The target is a 2'-5' RNA ligase from Microbacterium. The site is a mostly helical surface with an adjoining loop, and the binder is a nanobody of 116 residues.

Target sequence: MRRTALVIRMPRVDAIVGAQRGRLASDAPLGVPAHFTVLFPFMPLDEIDDDVRRHLSVALEAIAPFSVELARTAWFGDAVLWLAPTSDASLRAVIEAVEGMFPSLRPYGGAYDETIPHLTIGDGKPRSVLAEAEAAVARLLPITDHADAVTLLAERSNGTWRPIDVFPLGG

Starting nanobody: EVQLVESGGGQVETGGSLRLSCQASGSIFRIISMAWFRQRPGKEREFVATIHLKFDETTYGSSVKGRFTISRDNAKSTVYLQMNSLKPEDTAVYYCYAYLGRSRSWGQGTQVTVSS

Structure prediction before any mutation:
Amino acid sequence: MRRTALVIRMPRVDAIVGAQRGRLASDAPLGVPAHFTVLFPFMPLDEIDDDVRRHLSVALEAIAPFSVELARTAWFGDAVLWLAPTSDASLRAVIEAVEGMFPSLRPYGGAYDETIPHLTIGDGKPRSVLAEAEAAVARLLPITDHADAVTLLAERSNGTWRPIDVFPLGG
Amino acid sequence: EVQLVESGGGQVETGGSLRLSCQASGSIFRIISMAWFRQRPGKEREFVATIHLKFDETTYGSSVKGRFTISRDNAKSTVYLQMNSLKPEDTAVYYCYAYLGRSRSWGQGTQVTVSS
């Protein structure tokens, strides 16, 4: 069963910190750009029909596009370095709109760190390596970006990921 | 905080019908969607149906699609599950569920028993 993910891509962040992510984030070599996760796992690829796509469109068209300011670095434990937005209210609104359409996918919720909107710079590297990256990235903050769509990513058989659909925000 | 109270469960013969109700109280304006799940004997809790309270969009589990209908009455803060053409395999405890974004709420469950 091929896995899927719903993400908000951050293209300006990607342009600025993509090299750091390429070295340090476990998903970047697999084709995943800089992003906020909306819902992962989403449903298996073969279960995504026109009704699922319509439900996504209905929920997301109700949310106006918004600016995102990545203002500071933060950590989950010693293992994950990420960028935090100044405000996560609009990101949380997108997450809630999607989860509200598909409550079967997370009926008991998720892990604590999975409930905090975050943009990963690096994971699975020694703390000292991530700390050097943190210093470099901090000099580039703040970064202002724009969210105008949710992207559906699908896992290929070789474990890489590619976009297969885009759901615009509307308002 | 939201509290959910189910009612309408009971015994019915194969082919019969039941209507379950779930009344919500507390912070009901924060509810994004409501759903029914069920737990059949010896099985994990499984999804039955959901309704989004803003858009009235509904989705059904494959085993109940065409036989069950979820609906709501906003004036009474109540969600219903109309269950038609009931089968013995529909025997389960049925749970009401509310998604509020940062939190989720479950009812205590109501037993539905479908006899041969």

Residues are numbered sequentially along each chain, not by an antibody scheme. Every structure and binding outcome here comes from prediction, not measurement. Each design makes one mutation in the nanobody, starting from the best design so far, and is compared with that design.

Is Glu57→Leu, in CDR2, favourable or unfavourable for binding?

It is predicted to be favourable. Glu57 forms a salt bridge with target Arg54, hydrogen-bonds to His55 and rests against His55 and Met101. Leucine gives up both polar bonds, keeps the packing and also reaches target Val58, while binder Ile32 loses contact with target Glu96. This patch appears to reward a hydrophobic side chain more than a charge pair. Leu57 is carried forward.

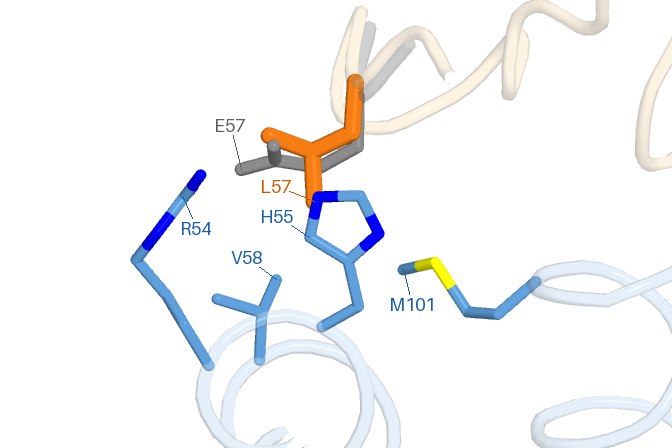
Glu57→Leu, with the old side chain in gray, the new one in orange, and target Arg54, His55, Val58 and Met101 in blue. In every panel, a dashed line is a polar contact in that particular model; some don't hold up in repeat predictions, and the text doesn't count them.

Is Ser33→Ile, in CDR1, expected to increase affinity?

No, a large decrease is expected. Ser33 hydrogen-bonds to the backbone of target Gly100. With isoleucine, the nanobody cannot be placed reliably on the target. The lost hydroxyl, the added bulk or both may be responsible, and serine stays.

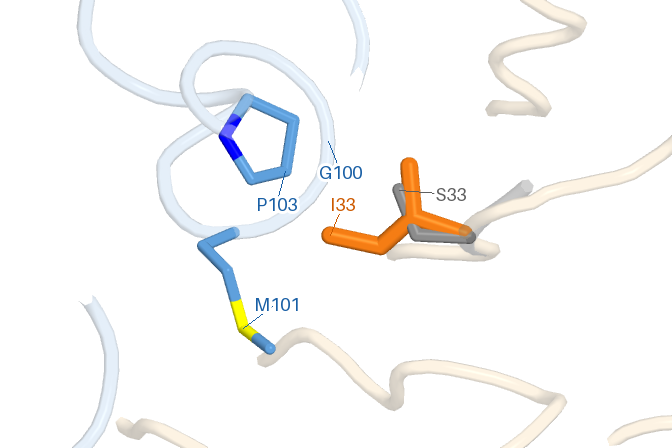
Ser33→Ile laid onto the earlier design's pose, beside target Gly100, Met101 and Pro103.

How does Tyr97→Val, in CDR3, affect the thermodynamic favourability of binding?

It goes down sharply in the prediction. Tyr97 lies against target Pro103 and Pro107 and hydrogen-bonds to the Pro107 backbone, whereas the valine design yields no trustworthy complex. Aromatic rings pair well with prolines, and valine is probably too short to span these two.

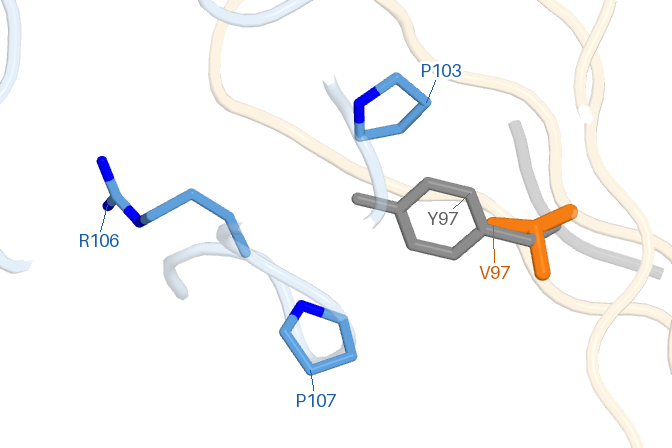
Tyr97→Val with target Pro103, Arg106 and Pro107.

Will the target be bound less tightly after Ser33→Leu?

Yes, the model has it bound much less tightly. Leucine cannot make serine's side-chain hydrogen bond to target Gly100, and the binding position is again uncertain. Leucine branches farther from the backbone than isoleucine, so the branch point alone is unlikely to be the problem.

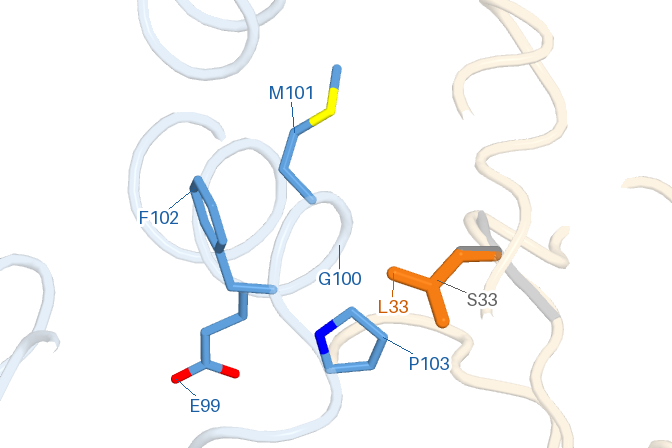
Ser33→Leu laid onto the earlier design's pose, with target residues Glu99 through Pro103.

Is Gly101→Ser, in CDR3, a gain-of-affinity mutation?

No, predicted affinity is about unchanged. Binder Gly101 only grazes target Glu96, and serine forms a hydrogen bond to it. Binder Ile32 also meets target Gly100, but binder Tyr99 stops resting on Glu96, so the gains and the loss may cancel. Glycine is kept.

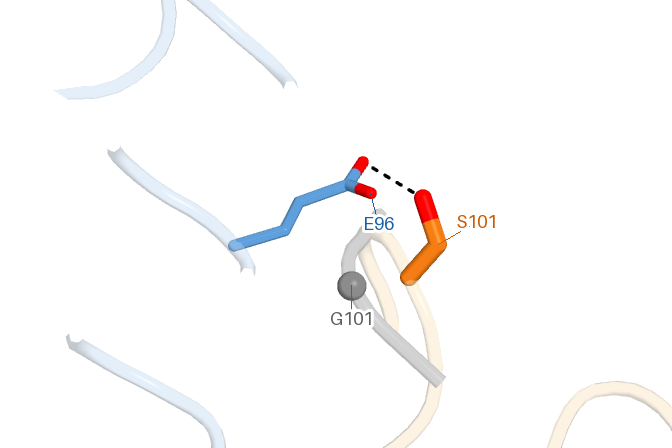
Gly101→Ser with target Glu96.

In which direction does Ile28→Thr, in CDR1, shift affinity?

Upward, according to the prediction. Neither isoleucine nor the smaller, more polar threonine makes lasting contact with the target, so the contacts do not explain the gain. Thr28 joins Leu57 in the best design so far.

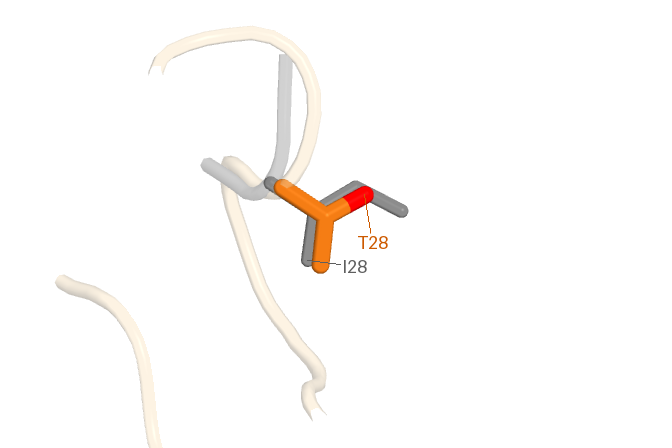
Ile28→Thr, with no target residue near enough to draw.

Does Thr58→Ile, in CDR2, favour or disfavour binding?

Neither; it looks neutral in the model. Both side chains merely brush target His55. Elsewhere, binder Phe37 gains contact with target Pro103, binder Phe55 and Leu57 lose target Met101, and binder Thr59 loses its hydrogen bond to His55. Extra hydrophobic surface seems to have little to cover here, and Thr58 stays.

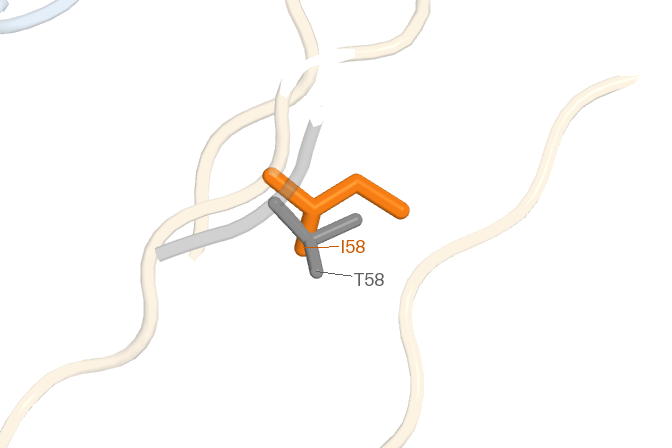
Thr58→Ile, with no target residue close enough to show.

Should Gly101→Leu be expected to raise affinity?

No, a steep fall is expected. Despite its size, leucine hardly engages target Glu96, just like glycine. Meanwhile binder Ser33 no longer sits against target Gly100, and binder Phe55 loses target Ala59 and Ala62. Bulk here may shift the nanobody's seating without adding a useful contact.

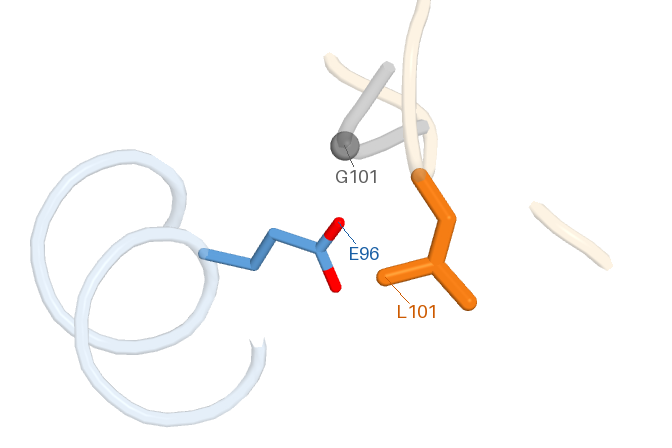
Gly101→Leu beside target Glu96.

What does Arg104→Asn, in CDR3, do to the favourability of binding?

Computed favourability drops a long way. Arg104 forms a salt bridge with target Glu99, hydrogen-bonds to the backbone of target Arg106 and lies along Tyr108 and Gly109. Asparagine only skims target Pro107, Tyr108 and Gly109. CDR2 also loses contacts with target Met101 and His55, although binder Phe37 gains target Pro103. Arginine's length and positive charge probably let it hold helix and loop together, which a short neutral amide cannot do.

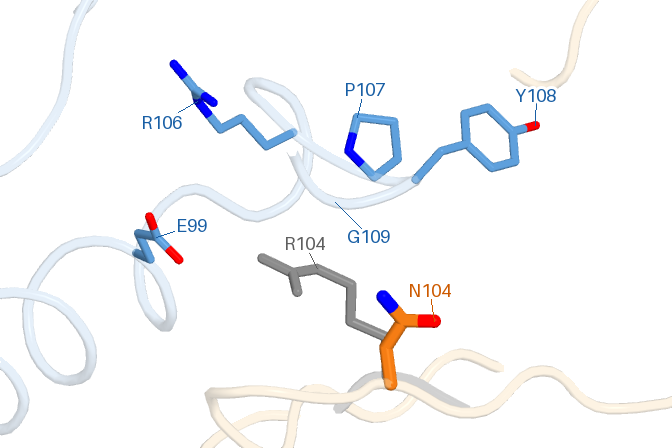
Arg104→Asn with target Glu99 and Arg106 through Gly109.

Will the target be held less tightly after Leu57→Gly?

Yes, binding is predicted to weaken. Leucine covers target His55, Val58 and Met101, while glycine scarcely reaches Met101. Binder Thr59 loses its bond to target His55, and binder Trp106 loses target Pro107. New contacts, from binder Phe37 and Phe47 to target Pro103 and from binder His52 to target Ala97, apparently do not make up for the uncovered patch.

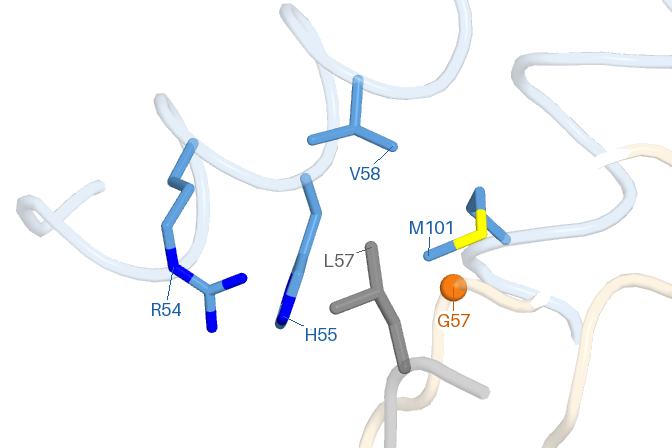
Leu57→Gly with target Arg54, His55, Val58 and Met101.

Does Tyr97→Arg bring a gain in affinity?

No, it greatly reduces predicted affinity. The ring that lies on target Pro103 and Pro107 is gone, and no dependable binding arrangement emerges. Length alone seems insufficient: a flexible, charged side chain is probably a poor match for this nonpolar surface.

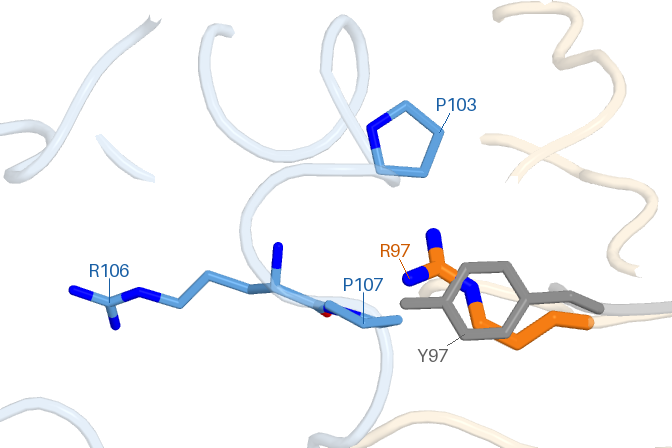
Tyr97→Arg with target Pro103, Arg106 and Pro107.

Which way does Leu57→Gln move affinity?

Downward, in the prediction. Glutamine keeps leucine's contacts with target His55, Val58 and Met101 and even adds a hydrogen bond to His55. Burying a polar amide may cost more than that bond returns, which also fits leucine's advantage over glutamate. Leu57 stays.

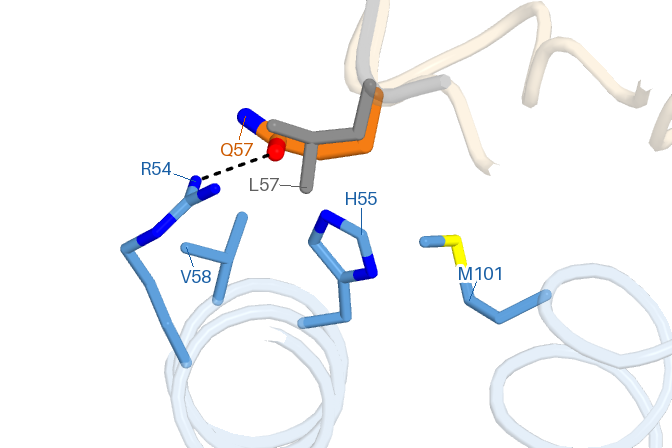
Leu57→Gln with target Arg54, His55, Val58 and Met101.

Is Thr59→Val, in CDR2, favourable or unfavourable?

Neither; it is modelled as roughly neutral. Threonine's hydrogen bond to target His55 disappears, and the similarly shaped valine lightly touches target His55, Met101 and Phe102. Binder Lys65 gains a salt bridge to target Asp51 and binder Phe37 meets target Pro103, while binder Phe55 loses target Val58 and Met101. The hydrogen bond seems either minor or replaceable. Thr59 is kept.

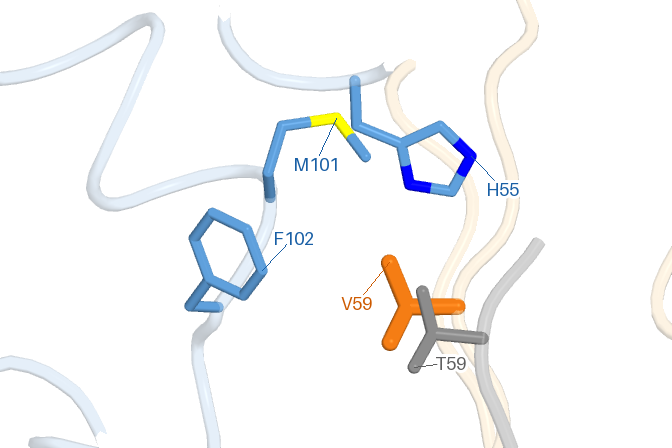
Thr59→Val with target His55, Met101 and Phe102.

Is Gly101→Ile expected to increase affinity?

No, a decrease is expected. Isoleucine presses against target Glu96, which glycine only grazes, but binder Tyr99 loses its own contact there. Binder Ser33 and Phe55 also lose their packing against target Gly100 and Ala62, respectively. As with leucine, though at less cost, a bulky residue appears to disturb the wider interface.

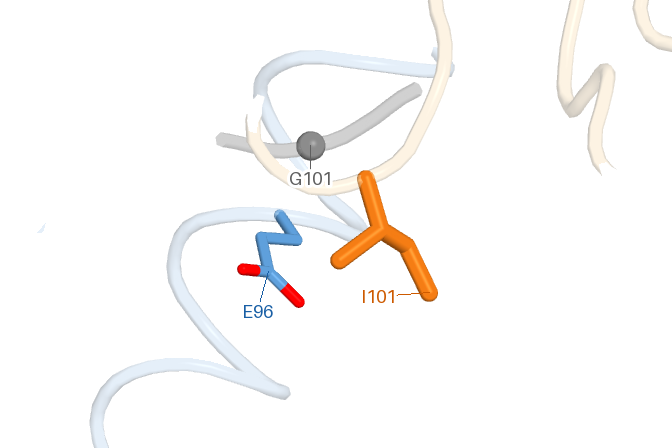
Gly101→Ile beside target Glu96.

How is the favourability of binding affected by Ser33→Tyr?

It is computed to fall sharply. Where serine nestles against target Gly100 and bonds to its backbone, tyrosine leaves the nanobody without a convincing placement. Tyrosine has a hydroxyl too, but at the end of a large ring. All three larger replacements fare badly, which suggests there is very little room.

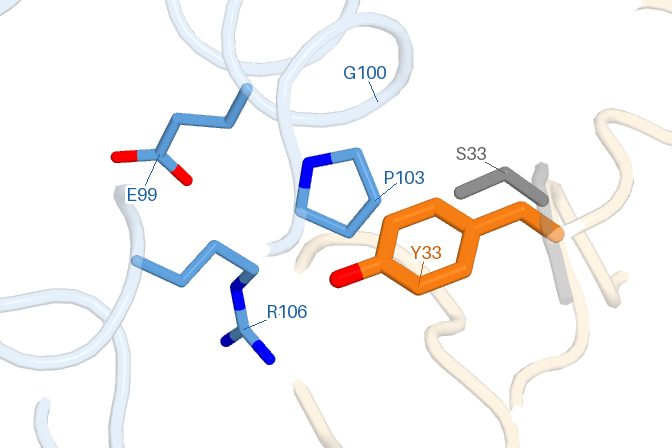
Ser33→Tyr laid onto the earlier design's pose, with target Glu99, Gly100, Pro103 and Arg106.

Will the target be bound less tightly after Tyr99→Gly, in CDR3?

Yes, far less tightly, the prediction says. Binder Tyr99 lies across target Glu96, Glu99 and Gly100 and hydrogen-bonds to Glu99, while glycine holds no consistent contact. Binder Arg102 moves from target Arg92 to Ile95, Glu96 and Glu99, and binder Ser33 and Phe55 lose some packing. The arginine seems unable to replace the broad ring on this helix.

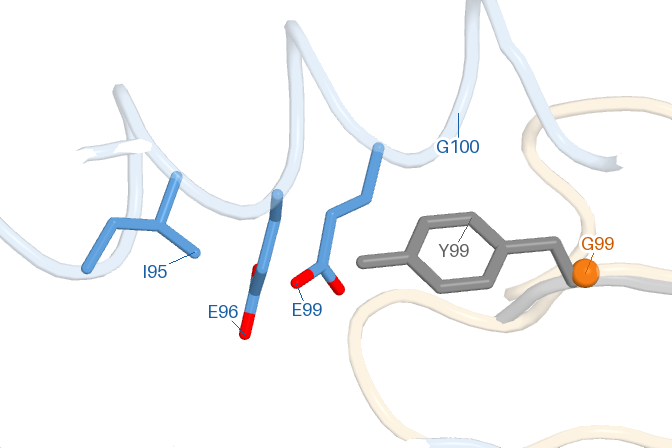
Tyr99→Gly with target Ile95, Glu96, Glu99 and Gly100.

Is Tyr97→Phe a gain-of-affinity mutation?

No, modelled affinity stays about the same. Phenylalanine still rests on target Pro103 and Pro107 but cannot bond to the Pro107 backbone. Binder Ser33 and Phe55 shed some packing and binder Thr59 loses its bond to target His55, with no clear penalty. Set beside valine and arginine, this suggests that the ring matters much more than the hydroxyl. Tyr97 is kept.

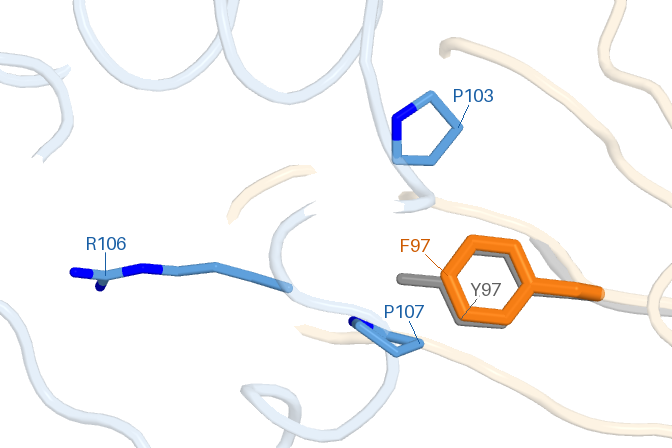
Tyr97→Phe with target Pro103, Arg106 and Pro107.

Which design is best overall?

It is the one carrying Glu57→Leu and Ile28→Thr. It is predicted to bind better than the starting nanobody, and its interface is modelled with confidence.

Final nanobody: EVQLVESGGGQVETGGSLRLSCQASGSTFRIISMAWFRQRPGKEREFVATIHLKFDLTTYGSSVKGRFTISRDNAKSTVYLQMNSLKPEDTAVYYCYAYLGRSRSWGQGTQVTVSS

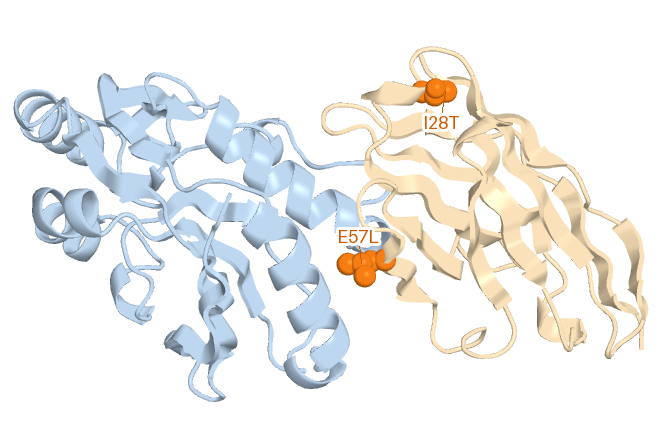
The whole final complex, with the target in pale blue, the binder in pale orange, and the side chains changed by Ile28→Thr and Glu57→Leu as orange spheres.

What does this target want from a binder?

The predictions favour an interface carried by binder positions 33, 97, 99 and 104. Position 33 suits a small serine against the backbone of target Gly100. Position 97 needs an aromatic ring, tyrosine or phenylalanine, over target Pro103 and Pro107. Tyrosine at 99 covers the helix around target Glu99, and arginine at 104 pairs with that glutamate while reaching the neighbouring loop. The predictions also favour hydrophobic leucine at 57, against target His55, Val58 and Met101, and threonine at 28, for reasons the contacts do not reveal. Isoleucine at 58 and valine at 59 are tolerated without benefit, and position 101 does best when small, as glycine or serine.

The changes to avoid, by the same predictions, are bulk at binder positions 33 or 101, loss of the ring at 97 or 99, a short neutral residue at 104, and a polar, acidic or absent side chain at 57.